The target is a putative glutathione S-transferase. Its binding site combines a largely hydrophobic face of helices with an exposed strand edge.

Target sequence: MVDFPPKQKAPEYLEINPIGSLPFFIDGDTRINESAAILEYLAAKYDAGGLRATPDEADFGQWLNWIHFGEASLTTPLATVFRYAMGLPKEQRLPQVAEDYAAFFFDRLQAVERAVSEREYLCGRFTLADISVGYALYLANFLRLGKRFPPAVSAYFERLQQRPAFAAAANHGMPQP

Starting binder, a 73-residue minibinder: MIFSVIFKDKDGDLRIKKVDAKTLLEAVDEVKEEADPKNKKGNFIIIGPGKDDNIKIKGIEELLFFVISSIKL

In silico complex, binder last:
């Protein structure tokens, strides 16, 4: 009982989730492996508080875009930074790949800087967009990239860290090397 | 295998409990004494980080941050 989360390639875990990814979500017969999809599923079923934009809101398209941007354009490059700077065995690491993908991350991060220069949250209020992008900022900070955040992103990340829900999850859900 | 089972307790609060079980069904059964008997379908399983046992979730925002922070690099 010493390993949690499960080893991603453990045979008993692969019986449940053949991809071996984490997290994996199960609700009765519903199985979901993509984090953005899990967020949408839970918010659609259980959120009374407006974490989702509706199709008639002015920011609906940007809201969708930010959720996907957070995972595809921010978290995914950071996963590559982690893999080649610290995740792989030392002899397999490729520091230049890690640096190239850190640069890719910061290039994309300028879109967040522009958006939160004028708004407290990405869509004018706190939504799933801020959860998706906020987690990417958390990962970047874990990777020691947070000192390089541009000013509005830095202020935005501080605002997110002041949210009790963010603090609770951060203390509990730190990624493991 | 250890599962993180999320369920609504008898006071209506969301909880995370770590359960060491062989099957998903056994993991869900382990929390049924603490779970709201009127909400048999409200139990979720998330496989991911969560070292602390019997965590009280204070709303949907905290749950969603727990979920996304379970991404393993």
């Amino acid at each position: 009982m010493v390993d949690f989360p499960p080893k991603q390639k453990a045979p008993e875990y692969l019986e449940i989730n053949p991809i071996g990814s984490l997290p994996f979500f199960i609700d009765g017969d519903t199985r979901i492996n993509e984090s953005a999809a899990i967020l949408e599923y839970l918010a659609a079923k259980y959120d009374a508080g407006g974490l989702r934009a509706t199709p008639d809101e002015a920011d609906f398209g940007q809201w969708l875009n930010w959720i996907h941007f957070g995972e595809a354009s921010l978290t995914t490059p950071l996963a590559t930074v982690f893999r080649y700077a610290m995740g792989l065995p030392k002899e397999q690491r490729l520091p230049q790949v890690a640096e190239d993908y850190a640069a890719f991350f910061f290039d994309r991060l300028q879109a967040v800087e522009r958006a939160v220069s004028e708004r407290e949250y990405l869509c004018g209020r706190f939504t799933l967009a801020d959860i998706s992008v906020g987690y990417a900022l958390y990962l970047a900070n874990f990777l020691r990239l947070g000192k390089r955040f541009p000013p509005a992103v830095s202020a935005y990340f501080e605002r997110l860290q002041q949210r009790p829900a963010f603090a609770a999850a951060a203390n509990h859900g730190m990624p493991q090397p | 295998m250890i599962f993180s089972v999320i369920f609504k307790d008898k006071d209506g609060d969301l909880r995370i409990k770590k359960v060491d079980a062989k099957t998903l069904l056994e993991a869900v059964d382990e929390v049924k004494e603490e779970a709201d008997p009127k909400n048999k379908k409200g139990n979720f399983i998330i496989i991911g980080p969560g070292k602390d046992d019997n965590i009280k979730i204070k709303g949907i925002e905290e749950l969603l941050f727990f979920v996304i922070s379970s991404i393993k690099l």

The binder's third strand pairs with target F24 to I26, while its second helix lies against target L39, L42, I131 and Y135. Every structure and outcome here is computed, with binding judged by scoring predicted complexes. Each trial mutates the parent sequence, the best binder so far, and is compared with it.

Problem: Binder S69, in the second helix, touches only target Y135. What does S69M do?

Solution: Predicted affinity rises. Methionine keeps target Y135, reaches Y138, F166, A169 and A170, and makes a backbone hydrogen bond to Q176. Its flexible, nonpolar side chain probably fills space that serine leaves empty. S69M enters the parent sequence.

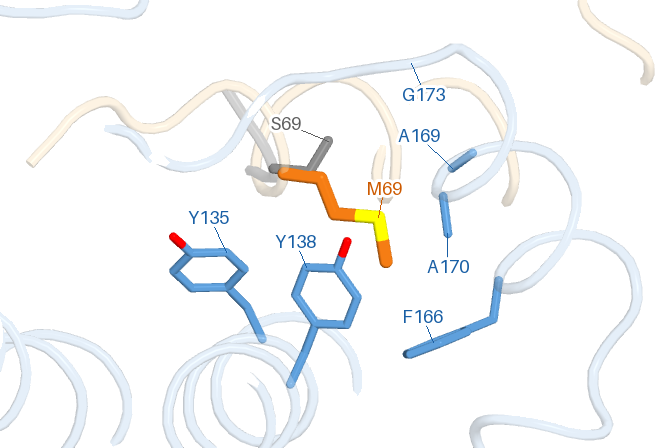
S69M near target Y135, Y138 and F166, with the old side chain gray, the new one orange and target residues blue. Dashes in these pictures mark polar contacts in a single prediction; some don't hold up in repeat predictions, and the text doesn't count them.

Problem: Binder I57, in the fourth strand, grazes target H172. How does I57L fare?

Solution: The prediction is essentially unchanged, so I57 stays. Leucine finds no lasting partner, suggesting that this position contributes little.

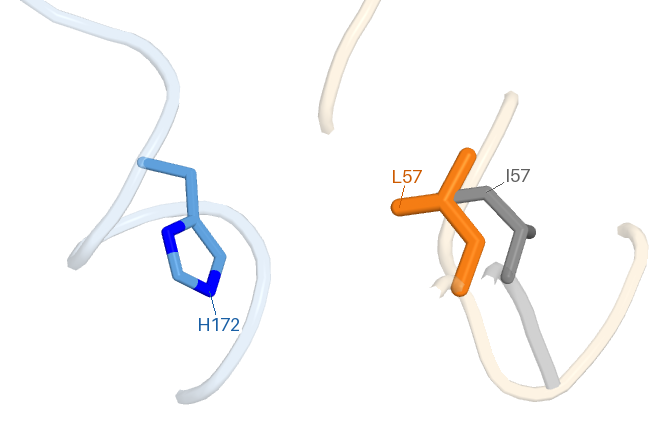
I57L beside target H172.

Problem: Binder K8 has no steady target contact. In the second helix, E61 forms a salt bridge with target R163, F65 meets F126, I131, A165 and F166, and I68 meets L39, I131 and Y135. What follows from K8Y, E61T, F65V and I68T?

Solution: The modelled interface deteriorates sharply. Y8 remains unengaged, T61 loses the salt bridge, V65 trades target F126 for A169, and T68 loses L39. Lost charge pairing and thinner hydrophobic packing could both contribute.

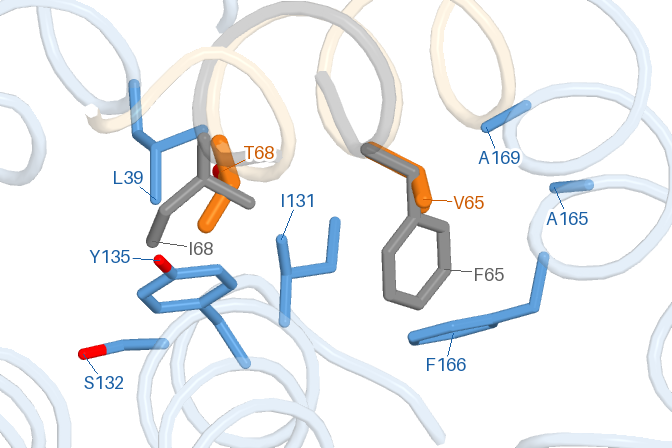
F65V and I68T near target L39, I131, Y135 and F166.

Problem: Binder L64, in the same helix, nestles against target L39, L42 and I131. How does L64F compare?

Solution: It comes out behind in the prediction. The ring adds target A43, L51 and L128, but binder I60 and L63 lose target L42. The extra bulk may disturb the neighbors' fit, so more contacts need not mean better packing.

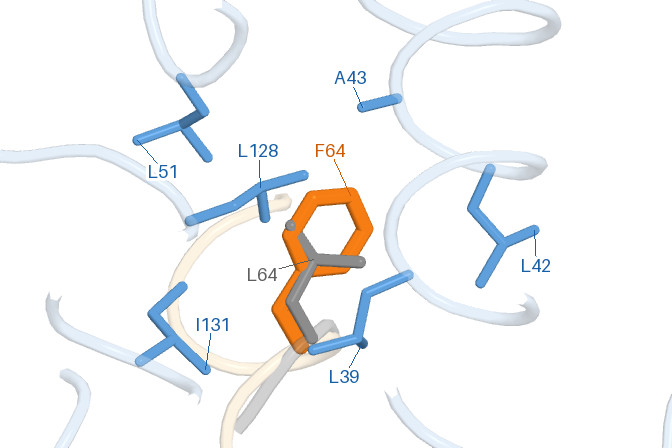
L64F among target L39, L42, L51 and I131.

Problem: Binder A21 and T23 lack steady target contacts. Loop residue G48 brushes target F4, L22 and M174, and G50 brushes G173 to P175. What about A21S, T23Y, G48P and G50L?

Solution: This variant is superior by the score, and all four mutations carry forward. P48 settles on target L22, S21 and L50 make only light contacts, and Y23 makes none. Replacing two glycines may stiffen the loop, though no mutation can be credited alone.

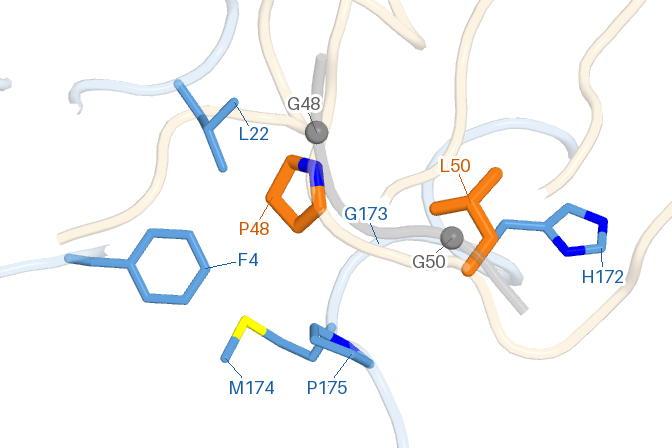
G48P and G50L near target L22, H172 and G173.

Problem: Binder M1 rests on target F4, P5, K9 and A10, while I47, in the third strand, skims L22 and P23. What happens with M1D and I47W?

Solution: Predicted affinity falls steeply. D1 only grazes target Q8 and A10, and W47 gains no packing despite its size. Aspartate probably replaces methionine's nonpolar contacts poorly, and tryptophan may fit awkwardly.

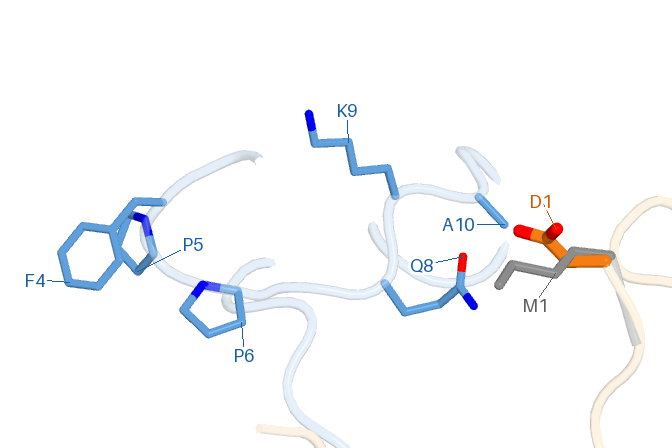
M1D near target F4, P5, Q8 and A10.

Problem: Binder S21 lightly touches target K9, A10 and E12, and I47 skims L22 and P23. In the second helix, E62 meets target A165 and A168, and F66 meets A169 and H172. How do S21G, I47A, E62K and F66N fare?

Solution: The result is inferior by the score. G21 loses contact, A47 meets target F4 and pairs with the F24 backbone, K62 keeps both alanines, and N66 merely grazes A169. The binder also shifts, obscuring the cause.

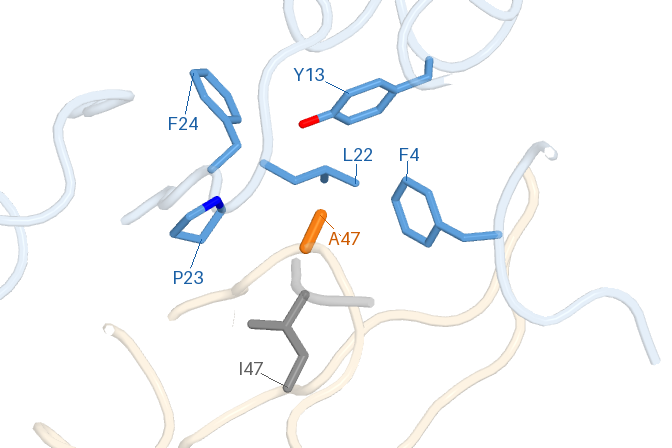
I47A near target F4, L22 and F24.

Problem: Binder F65 lies against target F126, I131, A165 and F166, and F66 against A169 and H172. What do F65M and F66N do?

Solution: Predicted affinity holds level, and the parent sequence stands. M65 loses only target F126, while N66 keeps A169. Neither ring seems essential, perhaps because methionine preserves most of the hydrophobic packing.

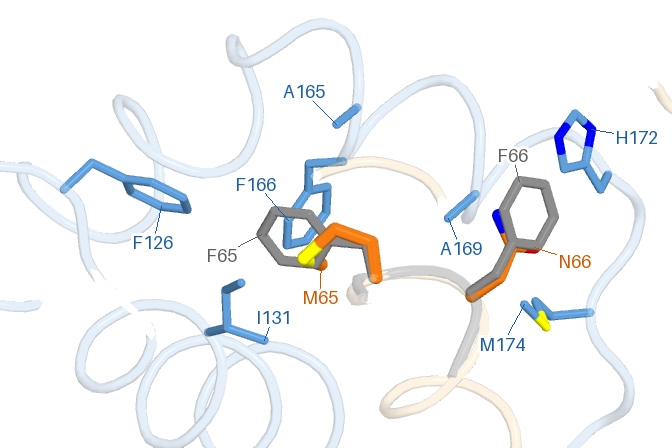
F65M and F66N near target I131, F166 and A169.

Problem: Binder K40 sits in a loop without a steady target partner. What does the charge reversal K40E do?

Solution: The score hardly moves, and K40 stays. Glutamate is equally unengaged, so charge here probably matters little.

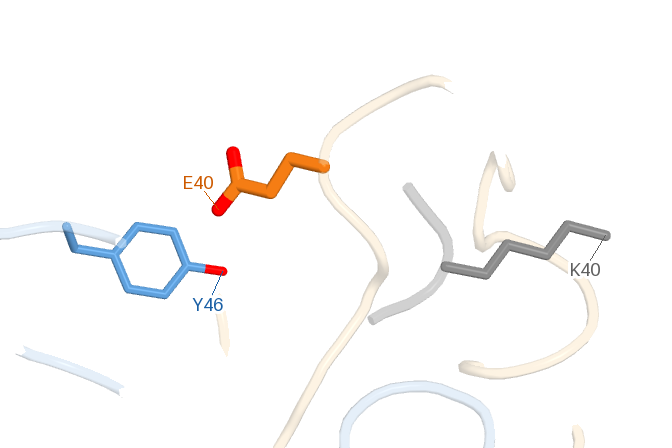
K40E near target Y46, with the old binder overlaid on the new pose.

Problem: Binder F66 touches target A169 and H172, and I68 touches L39, I131 and Y135. Where do F66W and I68V lead?

Solution: They tie with the parent sequence in the prediction and are not adopted. Both keep their partners, suggesting that modest size changes are tolerated when the chemistry stays similar.

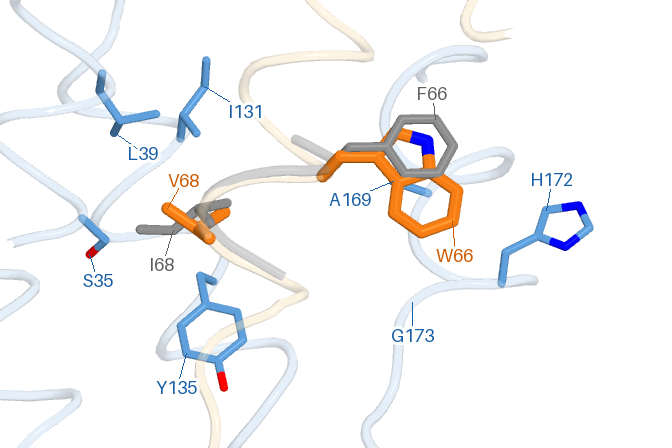
F66W and I68V near target L39, Y135 and H172.

Problem: Binder M1 contacts target F4, P5, K9 and A10. In this pose, strand residue F44 lies on target I26, and I46 on Y13, I16 and L22. Terminal L73 meets target A79, F82 and L139. What comes of M1F, F44I, I46Y and L73W?

Solution: The modelled interface deteriorates. F1 touches only target E12, I44 loses its packing against I26, and Y46 loses L22, while W73 keeps its partners. Strand hydrogen bonds survive, so poorer side-chain fit may be responsible.

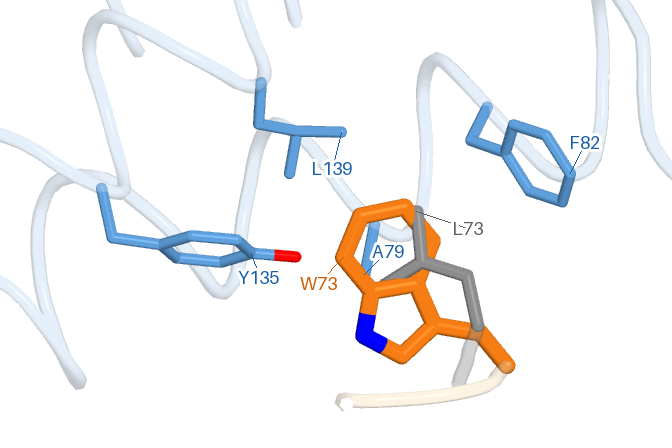
L73W near target A79, F82 and L139.

Problem: Binder loop residue K41 brushes target D27, G28 and Y46, and I47 brushes L22 and P23. How do K41V and I47Q compare?

Solution: The pair comes out behind in the prediction. V41 loses touch with the target, Q47 only grazes L22, and the binder's first strand changes partners. These contacts offer no clear explanation.

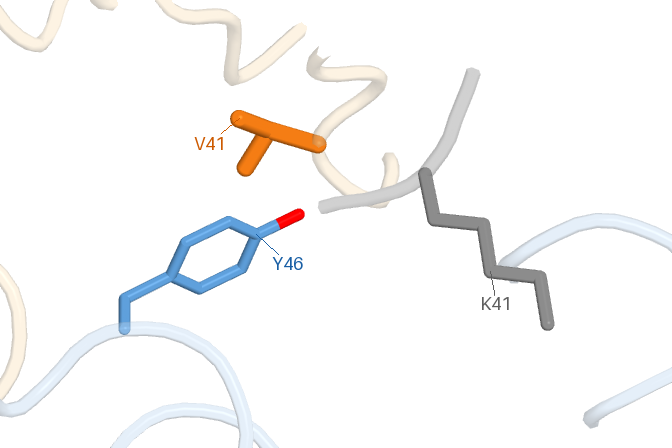
K41V near target Y46, with the old binder overlaid on the new pose.

Problem: Binder P48 rests on target L22. K72, in the tail, touches target F4 and L22 and pairs with the L22 backbone. What do P48V and K72F do?

Solution: The modelled interface improves, and both join the parent sequence. V48 meets target P23, while F72 keeps the backbone bond and lies against L22 and P177. A ring plausibly suits these nonpolar neighbors, but the pose also shifts, so the credit cannot be divided.

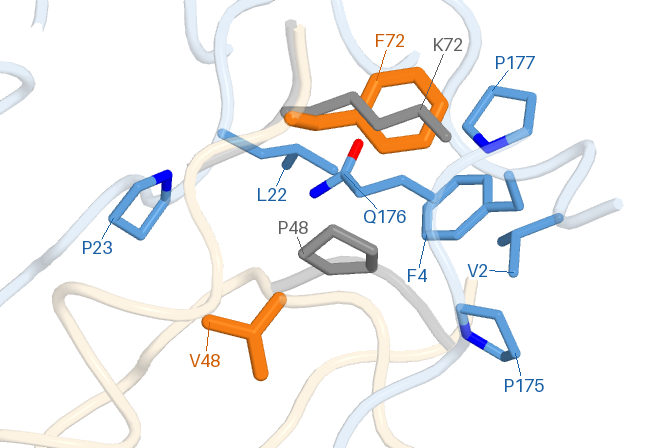
P48V and K72F near target L22, P23 and P177.

Problem: Binder E62 now lies along target A165, A168 and A169 and hydrogen-bonds to H172. What is the effect of E62F?

Solution: Predicted affinity falls. The ring touches all four residues but cannot make that hydrogen bond, and binder P49 and K51 lose backbone bonds to target M174 and H172. Glutamate probably helps organize this polar edge.

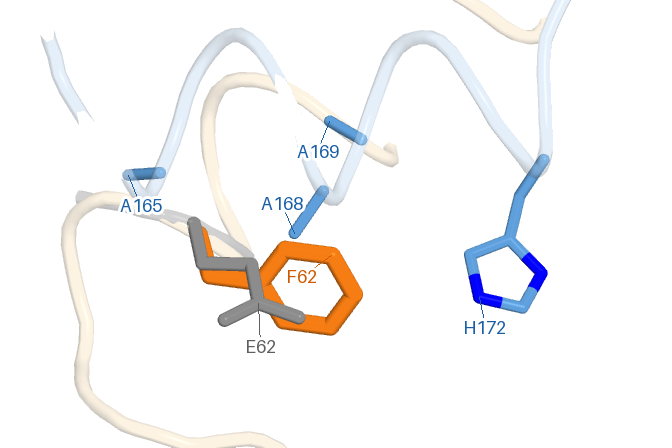
E62F near target A165, A168, A169 and H172.

Problem: Binder F44 now covers target F25, D27, L42, K45 and Y46, and E62 bonds to H172. What about F44E with E62L?

Solution: This pair is far inferior by the score. E44 gains a salt bridge to target K45 and a hydrogen bond to Y46, but loses L42 and approaches the like-charged D27. L62 cannot bond to target H172. The new polar contacts apparently fail to repay these costs.

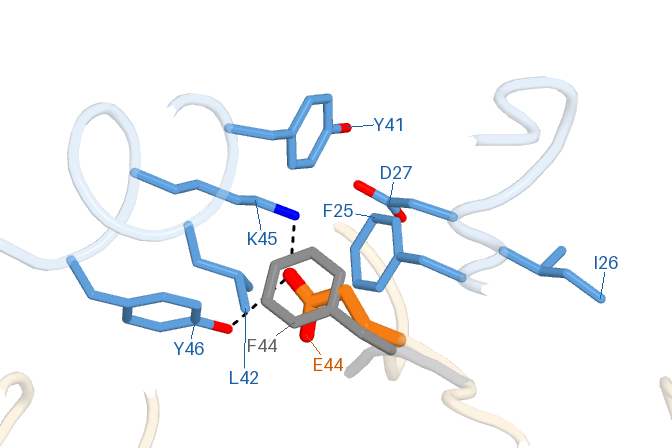
F44E among target F25, D27, K45 and Y46.

Problem: Binder L14, in the second strand, touches target Y46, and I57 grazes H172. F44 covers the target patch around F25 and L42, and E62 bonds to H172. How do L14M, F44H, I57Y and E62D fare?

Solution: They finish far behind in the prediction. M14 and Y57 lack steady contacts. H44 hydrogen-bonds to target D27 and Y46 but loses L42 and K45, while D62 keeps only A165. Aspartate may be too short for target H172, and histidine too polar for its patch.

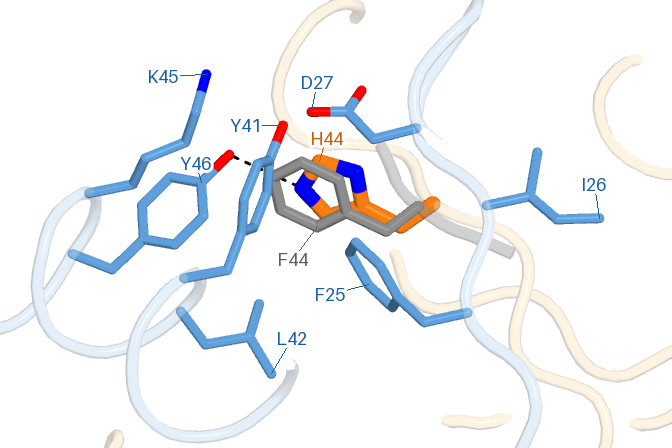
F44H among target F25, D27, L42 and Y46.

Problem: Binder I46 now rests on target F25, and L73 on A79, F82 and L139. What follows from I46Y and L73S?

Solution: Predicted affinity drops heavily. Binder Y46 keeps target F25 and adds P23, but S73 loses all three partners and only grazes M174. Losing that hydrophobic anchor is a likely cause, although tyrosine may share the blame.

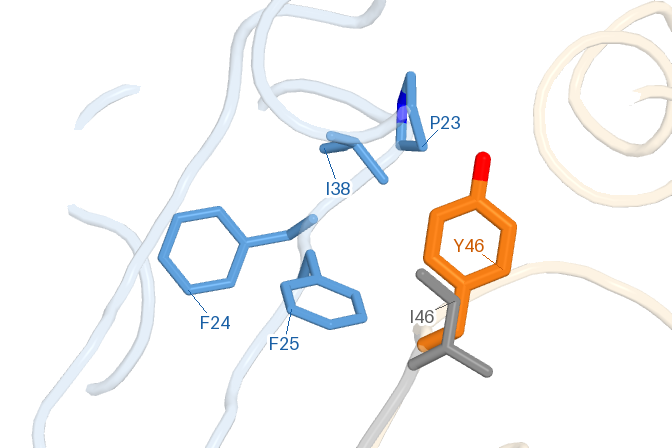
I46Y near target P23 and F25.

The best design carries A21S, T23Y, G48V, G50L, S69M and K72F. It is far superior to the start by the score, with a confidently predicted interface.

Final sequence: MIFSVIFKDKDGDLRIKKVDSKYLLEAVDEVKEEADPKNKKGNFIIIVPLKDDNIKIKGIEELLFFVIMSIFL

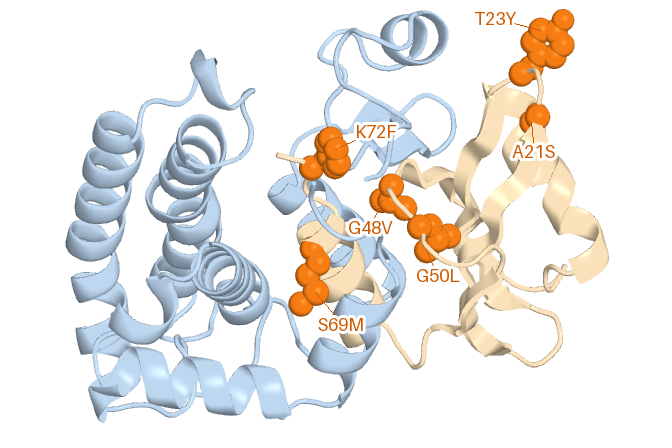
The final complex, target pale blue and binder pale orange, with side chains that differ from the start as orange spheres.

The predictions favor a nonpolar second helix on the binder: leucine at 64 against target L39, L42 and I131, a sizeable hydrophobe at 65, isoleucine or valine at 68, and methionine at 69 reaching target Y138 and F166. Glutamates at 61 and 62 border this core, pairing with target R163 and H172. Position 66 is more permissive.

They also favor a strand paired with target F24 and I26, carrying phenylalanine at 44 and isoleucines at 46 and 47, and a hydrophobic tail with F72 beside target L22 and L73 against F82 and L139.

The clearest things to avoid, each tested alone, are phenylalanine at 64 and at 62. Polar replacements at 1, 44, 47, 68 and 73 also look unfavorable, though that evidence comes only from combined mutations.